The target was a sulfotransferase family protein, or possibly one domain of it. Its site combined hydrophobic helix surfaces, a short strand with accessible backbone, and several charged side chains.

Target sequence: MSLFLPEHSAIFLHIPKCAGQSIEKALGYRHHHRYHKLNDLPNDIENYFRFTFVRHPARRFISACKYNLRVAIATRNQLERAEFKTLSPTKKYRLHLANSEPNYTSIVDNLVEGKLKKMLTFMHQHHWLQRGKPQFIGRVENINTDFAILSNILNVKAKLQRTNESNSSVDLGHLSKKDFRRVVEYYKDDFQATGYSRKHSDF

Starting sequence of the 75-residue minibinder: MFKKIYKKFEKKVVKKLLKSKNPELRELAKQLKEYPKRQYKFSLILAKSSKEGREIAIYIIKGLKILEKRILKKI

Co-folded model of the target and the binder:
């Protein structure tokens, strides 16, 4: 999902779970801009400055797990009231999360079995890189430094706010080394496309 | 090829920013020490990996040239 920034002749390629909400909030563009689906970029894309942020694929996976579980818990009553066959694939999986007391191993099982492939929060990041061809690629792990550089490219005086994301009460425990290796294999194309180290010690 | 682009960026841009009397530009110089190096290394890895990787690397290098131009206008 991408944000069109006409004032800057720019496109933000918003990769889910890569701090996109914090970046959009800091830039002040929430509801004034056209959003493109992953495959719905303008024909004249080369006329725009394209930027994105990427994240270590295993850290992004952890973030996606925590996010979907948190939403599943918060919306459980609404999901249970709905007729199951009318639920989107995302809502069906969230209902499963709310009713199954998941851990990382169970979610990694679902990931490698292909059950999460329709969920944008688990989709490989390299698709945005291949289709959007960003000219600036920041890293969530360096977000303050990289966003300051981006602000200079856009010629804006914007500051990231410290978010309440660290205050989440959802806890899935720790991602084991065995499950880390499974996540790395599933996201091997992301490691190649982003240049993150596959070593557990660099995670 | 990409190594020389990174060294030119450091010499041409970062060193000039560190000498500025404007404290915002000196802070920007500190922030720019690692990003261009990371992006040049990343571009090299991508360019060697595939045709699609080379295309992405070209756009990253274009982005570094845009960054250079916009920062030099501030000096």
């Amino acid at each position: 999902m991408s944000l069109f920034l006409p004032e800057h002749s720019a496109i933000f390629l918003h990769i889910p779970k890569c701090a996109g909400q914090s970046i959009e909030k800091a830039l002040g563009y929430r509801h004034h801009h056209r959003y493109h689906k992953l495959n719905d970029l303008p024909n004249d894309i080369e006329n725009y400055f394209r930027f994105t942020f990427v994240r270590h694929p295993a850290r992004r996976f952890i973030s996606a797990c925590k996010y979907n579980l948190r939403v599943a818990i918060a919306t459980r009553n609404q999901l249970e009231r709905a007729e199951f066959k009318t639920l989107s694939p995302t809502k069906k999986y969230r209902l499963h999360l709310a009713n199954s007391e998941p851990n990382y191993t169970s979610i990694v099982d679902n990931l490698v079995e292909g059950k999460l492939k329709k969920m944008l929060t688990f989709m490989h990041q390299h698709h945005w890189l291949q289709r959007g061809k960003p000219q600036f690629i920041g890293r969530v792990e360096n977000i303050n430094t990289d966003f300051a550089i981006l602000s200079n490219i856009l010629n804006v005086k914007a500051k990231l706010q410290r978010t309440n994301e660290s205050n989440s009460s959802v806890d899935l425990g720790h991602l084991s080394k065995k499950d880390f290796r499974r996540v790395v294999e599933y996201y091997k194309d992301d490691f190649q496309a982003t240049g993150y180290s596959r070593k557990h010690s660099d995670f | 090829m990409f190594k020389k682009i990174y060294k030119k960026f450091e010499k041409k841009v970062v060193k000039k920013l560190l000498k500025s009397k404007n404290p915002e530009l000196r802070e920007l110089a500190k922030q720019l020490k690692e990003y261009p190096k990371r992006q040049y290394k990343f571009s090299l890895i991508l360019a060697k990996s595939s045709k699609e990787g080379r295309e992405i690397a070209i756009y990253i290098i274009k982005g570094l040239k845009i960054l250079e131009k916009r920062i030099l206008k501030k000096i």

The binder engaged the site through its second and third helices. Helix 2 lay along the target's Phe136 to Arg139 strand, between Ile149 and Ala193, while helix 3 ran from the target's Leu129 and Lys133 past Arg50 and Phe49 to Ile153. All structures and binding outcomes here were computed, not measured. Each trial was compared with the parent, the best design up to that point.

In trial 1, the binder carrying Y59E showed a large gain in predicted affinity over the parent. Tyr59, on helix 3, had rested against the target's Glu46, Arg50 and Lys133, hydrogen bonding to Glu46. Glutamate kept the Lys133 contact, formed a salt bridge with Arg50 and hydrogen bonded to the target's Gln135. A carboxylate probably suited these basic neighbours better than an aromatic ring did. The change was carried forward.

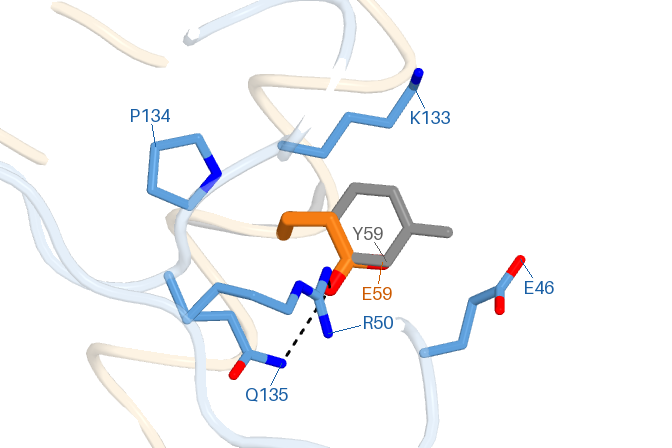
Y59E beside the target's Glu46, Arg50, Lys133 and Gln135, with the old side chain gray, the new one orange and target residues blue. These views use one predicted model apiece and draw its polar contacts as dashes; the description keeps to bonds found in a majority of the models.

For Y35N+R38F, in trial 2, binding was expected to be far weaker than the parent's. On helix 2, Tyr35 had covered the target's Phe136 and Ile149, Arg38 had paired with its Asp146, and both had hydrogen bonded to its Ile137 backbone. The variant could not be placed reliably, so its contacts were unknown and neither change could be singled out.

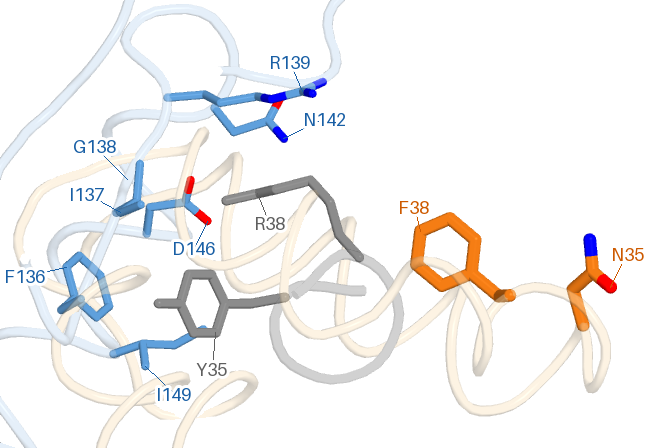
Y35N+R38F laid onto the parent's pose, near the target's Phe136, Ile137, Arg139 and Asp146.

The prediction in trial 3 was that E55Y+K62L would weaken binding. Tyr55 still leaned on the target's Lys133 but could not keep the salt bridge that Glu55 had made. Binder position 62 only grazed the target's Gln135 with either side chain, which made the lost charge pair the likelier cause.

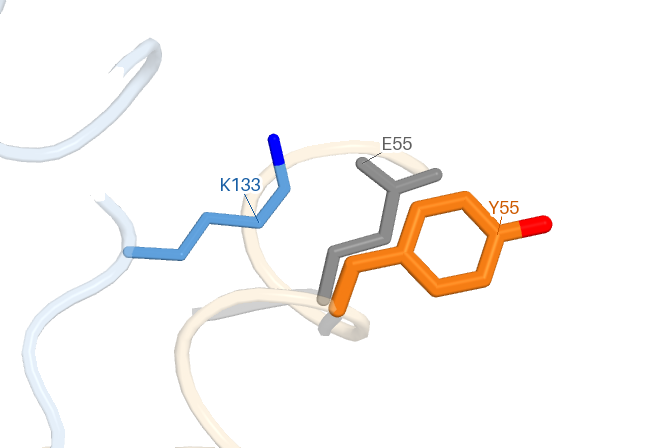
E55Y beside the target's Lys133.

Checked in silico in trial 4, I66V+K74L looked like a large downgrade. Val66 still met the target's Phe49, with one carbon fewer than isoleucine, while Leu74 kept little of the lysine's contact with the target's Asn152. Looser packing along helix 3 may have contributed, but these modest differences did not explain the size of the loss.

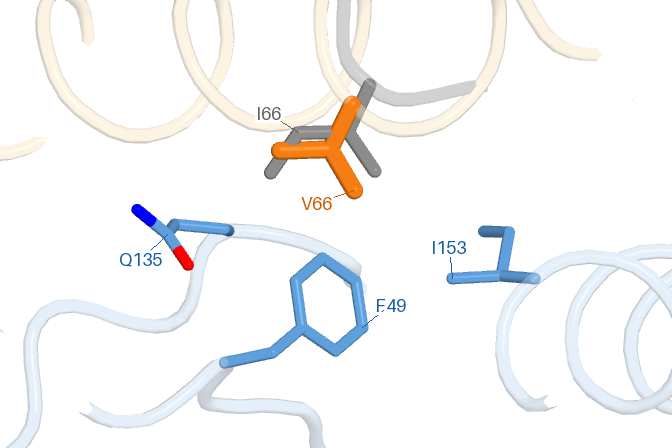
I66V near the target's Phe49, Gln135 and Ile153.

Once I60F was introduced in trial 5, the modelled interaction weakened. Ile60 had sat against the target's Ile137, and phenylalanine reached Gln135 as well. However, the binder's Tyr35 lost its hydrogen bond to the Ile137 backbone, and its Phe42 came away from the target's Ala193. The ring was probably too bulky to fit without disturbing helix 2.

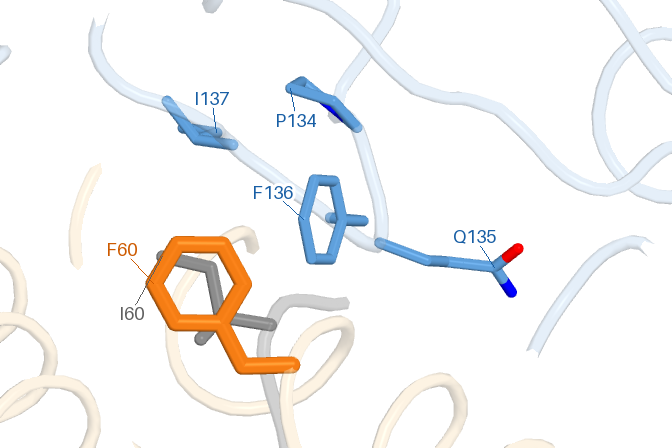
I60F beside the target's Pro134 to Ile137.

Compared with the parent, L46R+E55D lost predicted affinity in trial 6. Arg46 hydrogen bonded to the target's Ala193 backbone, where leucine had made only light contact. The shorter Asp55 lost the salt bridge to the target's Lys133, suggesting that charge here needed the reach of glutamate, although the change was not tested alone.

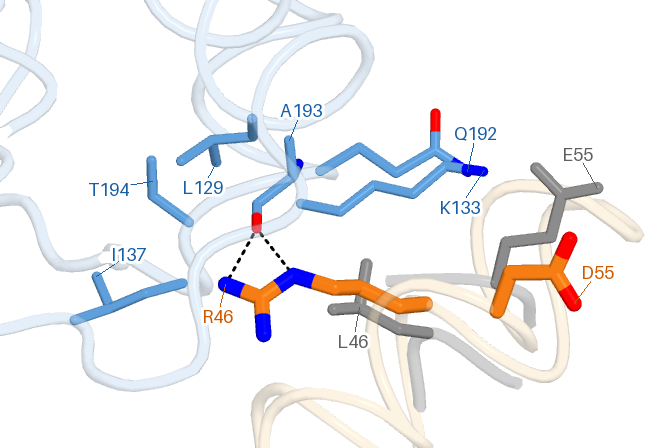
L46R+E55D with the target's Lys133, Gln192 and Ala193.

For Y35W+F42K, in trial 7, the expectation was weaker binding. Trp35 still covered the target's Phe136 and Ile149 but lacked tyrosine's bond to the Ile137 backbone. Lys42 bonded to that backbone instead, leaving the target's Ala193 to Gly195 stretch, where Phe42 had lain, and approaching its Arg139. Repulsion between these positive charges may have added to the cost.

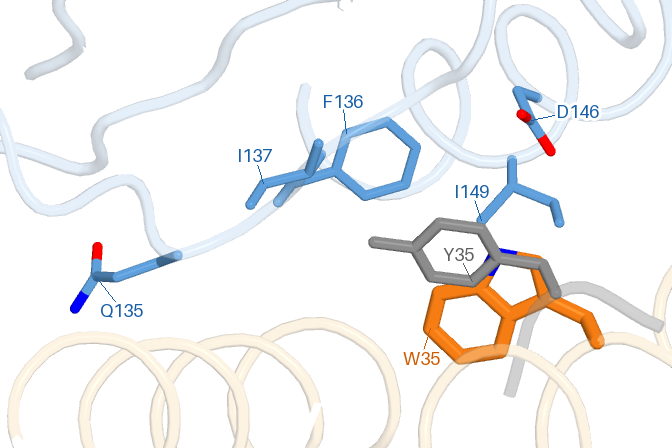
Y35W near the target's Phe136, Ile137 and Ile149.

According to the prediction in trial 8, F42N+L67M would strengthen binding. Where Phe42 had simply lain against the target, Asn42 hydrogen bonded to the backbone of its Ala193 and Gly195. Met67 kept leucine's contact with the target's Ile153 but gave up Ile149, which the binder's Leu28 picked up. A small amide plausibly suited the exposed backbone, though either change could have supplied the gain. Both were carried forward.

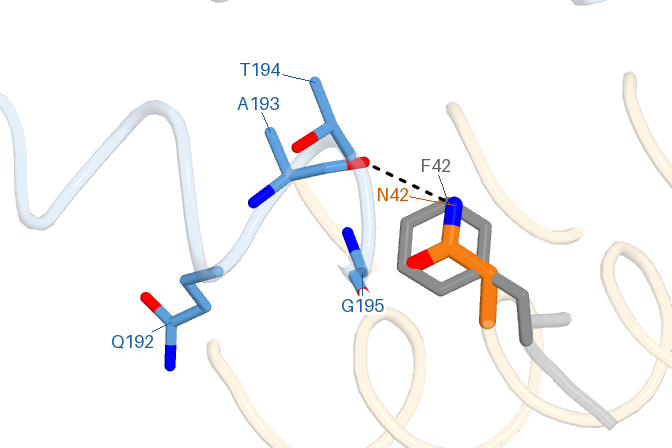
F42N beside the target's Gln192 to Gly195.

In silico, Q39L+I66G looked like a major step down in trial 9. Binder position 39 only brushed the target's Ile137 before and after, whereas Gly66 lost the contact with the target's Phe49. The binder's Glu59 also lost its bond to the target's Gln135. Glycine removes a hydrophobic side chain and tends to destabilize helices, so it was the stronger suspect.

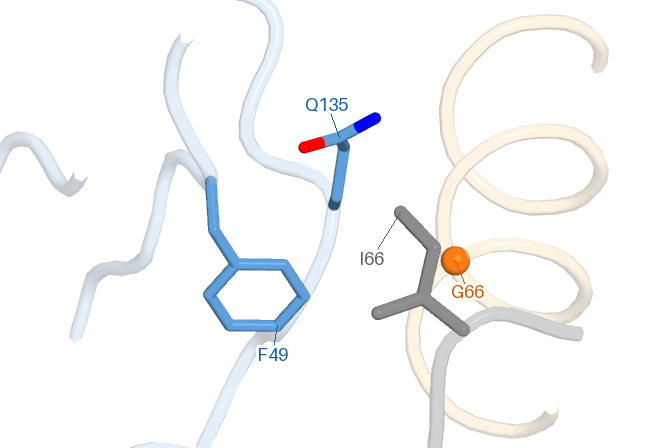
I66G near the target's Phe49 and Gln135.

With L28V+Y35F in place in trial 10, the computed interaction weakened. The shorter Val28 withdrew from the target's Ile149 and scarcely reached Asn152. Phe35 remained against the target's Phe136 and Ile149 and added Ile137 and Asp146, but it had no hydroxyl for the backbone hydrogen bond. The extra packing apparently did not make up for these losses.

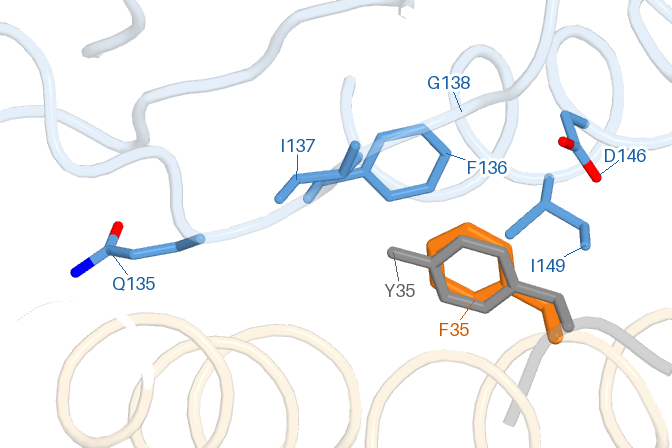
Y35F among the target's Phe136, Ile137, Asp146 and Ile149.

In trial 11, the binder carrying S50E+E59F showed a large loss of predicted affinity. Position 50, in a binder loop, made no lasting contact in either form. Phe59 stayed against the target's Lys133 but gave up the salt bridge to Arg50 and the hydrogen bond to Gln135. Together with trial 1, this pointed to a preference for an acid over a ring here.

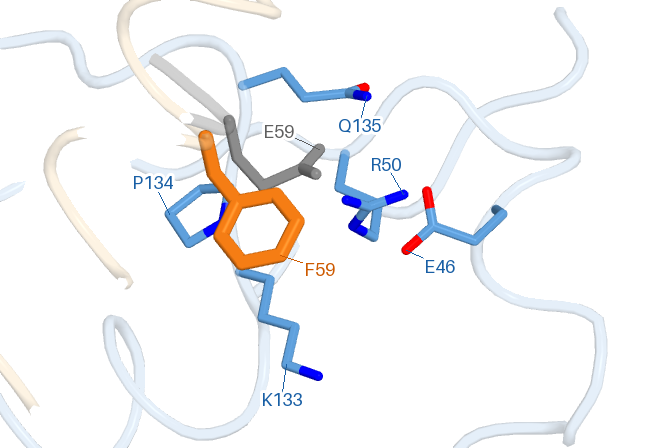
E59F near the target's Arg50, Lys133 and Gln135.

The Y35Q+I56E variant of trial 12 was expected to bind more strongly than the parent. Gln35 kept the contact with the target's Phe136 and the bond to its Ile137 backbone, while trading Ile149 for Asp146. Nearby, the binder's Gln39 gained hydrogen bonds to the backbone of the target's Gln135 and Ile137, perhaps because the slimmer side chain left room. Glu56 lay against the target's Leu129 and Gln130, as isoleucine had. The contributions could not be separated, and both changes were carried forward.

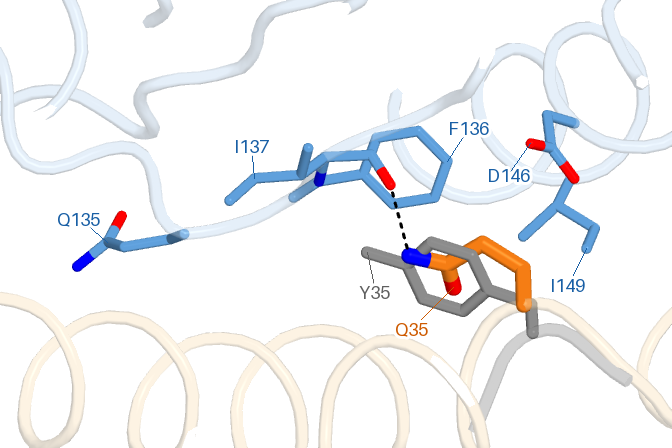
Y35Q beside the target's Gln135, Phe136, Ile137 and Asp146.

On the prediction for trial 13, I45Q+I60S would leave binding about the same. Gln45 hydrogen bonded to the side chain and backbone of the target's Gln192, which isoleucine had hardly reached. Ser60 lost the contact with the target's Ile137 and only skimmed Pro134 and Gln135. The effects may have cancelled or both been small, and the parent was retained.

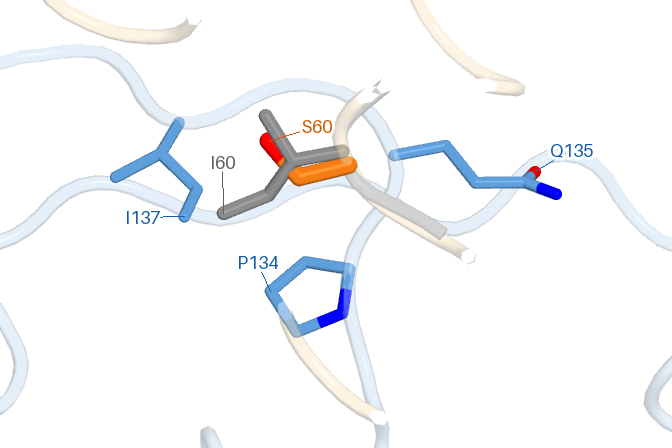
I60S near the target's Pro134, Gln135 and Ile137.

Checked computationally in trial 14, L32I looked like a wash. Both isomers rested on the target's Ile149, suggesting that this hydrophobic contact tolerated either branching pattern. The change was not kept.

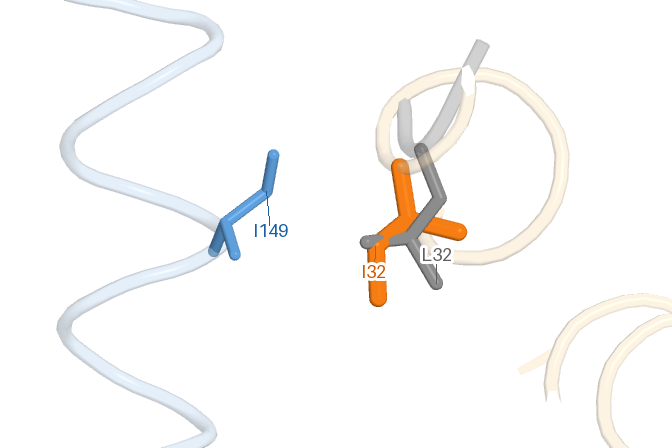
L32I beside the target's Ile149.

When I60A was introduced in trial 15, the predicted interaction stayed essentially unaltered. Like serine, Ala60 let go of the target's Ile137, while the binder's Arg38 regained a hydrogen bond to that residue's backbone. Packing from position 60 therefore seemed dispensable, though the parent kept its isoleucine.

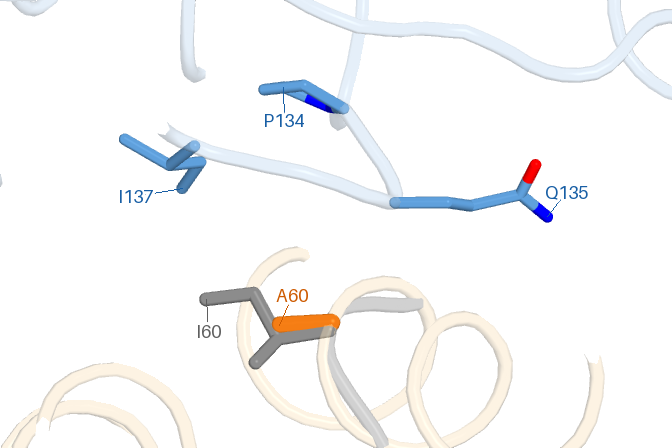
I60A near the target's Pro134, Gln135 and Ile137.

Relative to the parent, L28N+Q39M showed a loss of predicted affinity in trial 16. Asn28 had no steady contact where leucine had met the target's Ile149 and Asn152. Met39 settled against the target's Phe136 but could not reproduce glutamine's backbone hydrogen bonds. Either loss could have accounted for the result.

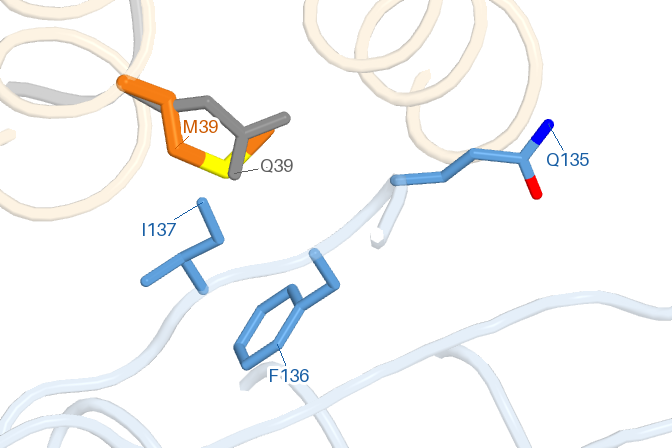
Q39M beside the target's Gln135, Phe136 and Ile137.

The best design overall came from trial 12 and carried Y35Q+F42N+I56E+Y59E+L67M. It was predicted to bind far better than the starting design, with a confidently modelled interface.

Final sequence: MFKKIYKKFEKKVVKKLLKSKNPELRELAKQLKEQPKRQYKNSLILAKSSKEGREEAIEIIKGLKIMEKRILKKI

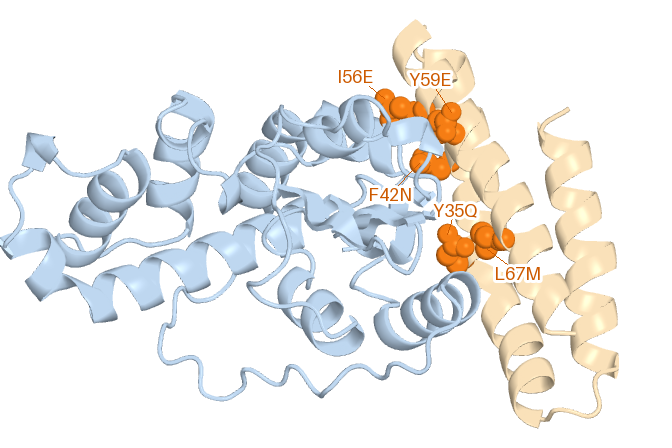
The final complex, with the target pale blue, the binder pale orange and side chains that differ from the start as orange spheres.

The predictions most clearly favored glutamate at binder position 59, facing the target's Arg50, Lys133 and Gln135. Along helix 2, they favored amides able to hydrogen bond to target backbone: Gln35 and Gln39 at the target's Gln135 to Ile137 stretch, and Asn42 at its Ala193 and Gly195. They also favored keeping the binder's Arg38 near the target's Asp146 and its Glu55 near the target's Lys133. The best design's hydrophobic contacts included Leu28 and Leu32 on the target's Ile149, Ile66 on its Phe49, and Met67 on its Phe136 and Ile153. Most of these preferences, unlike that at position 59, rested on paired changes and were less certain.

Binder position 32 tolerated isoleucine, and position 60 tolerated small side chains. The predictions argued against aromatic rings at 59 or 60 and, more tentatively, against shrinking 28 or 66, placing lysine at 42, or giving up the backbone hydrogen bonds from 35 and 39.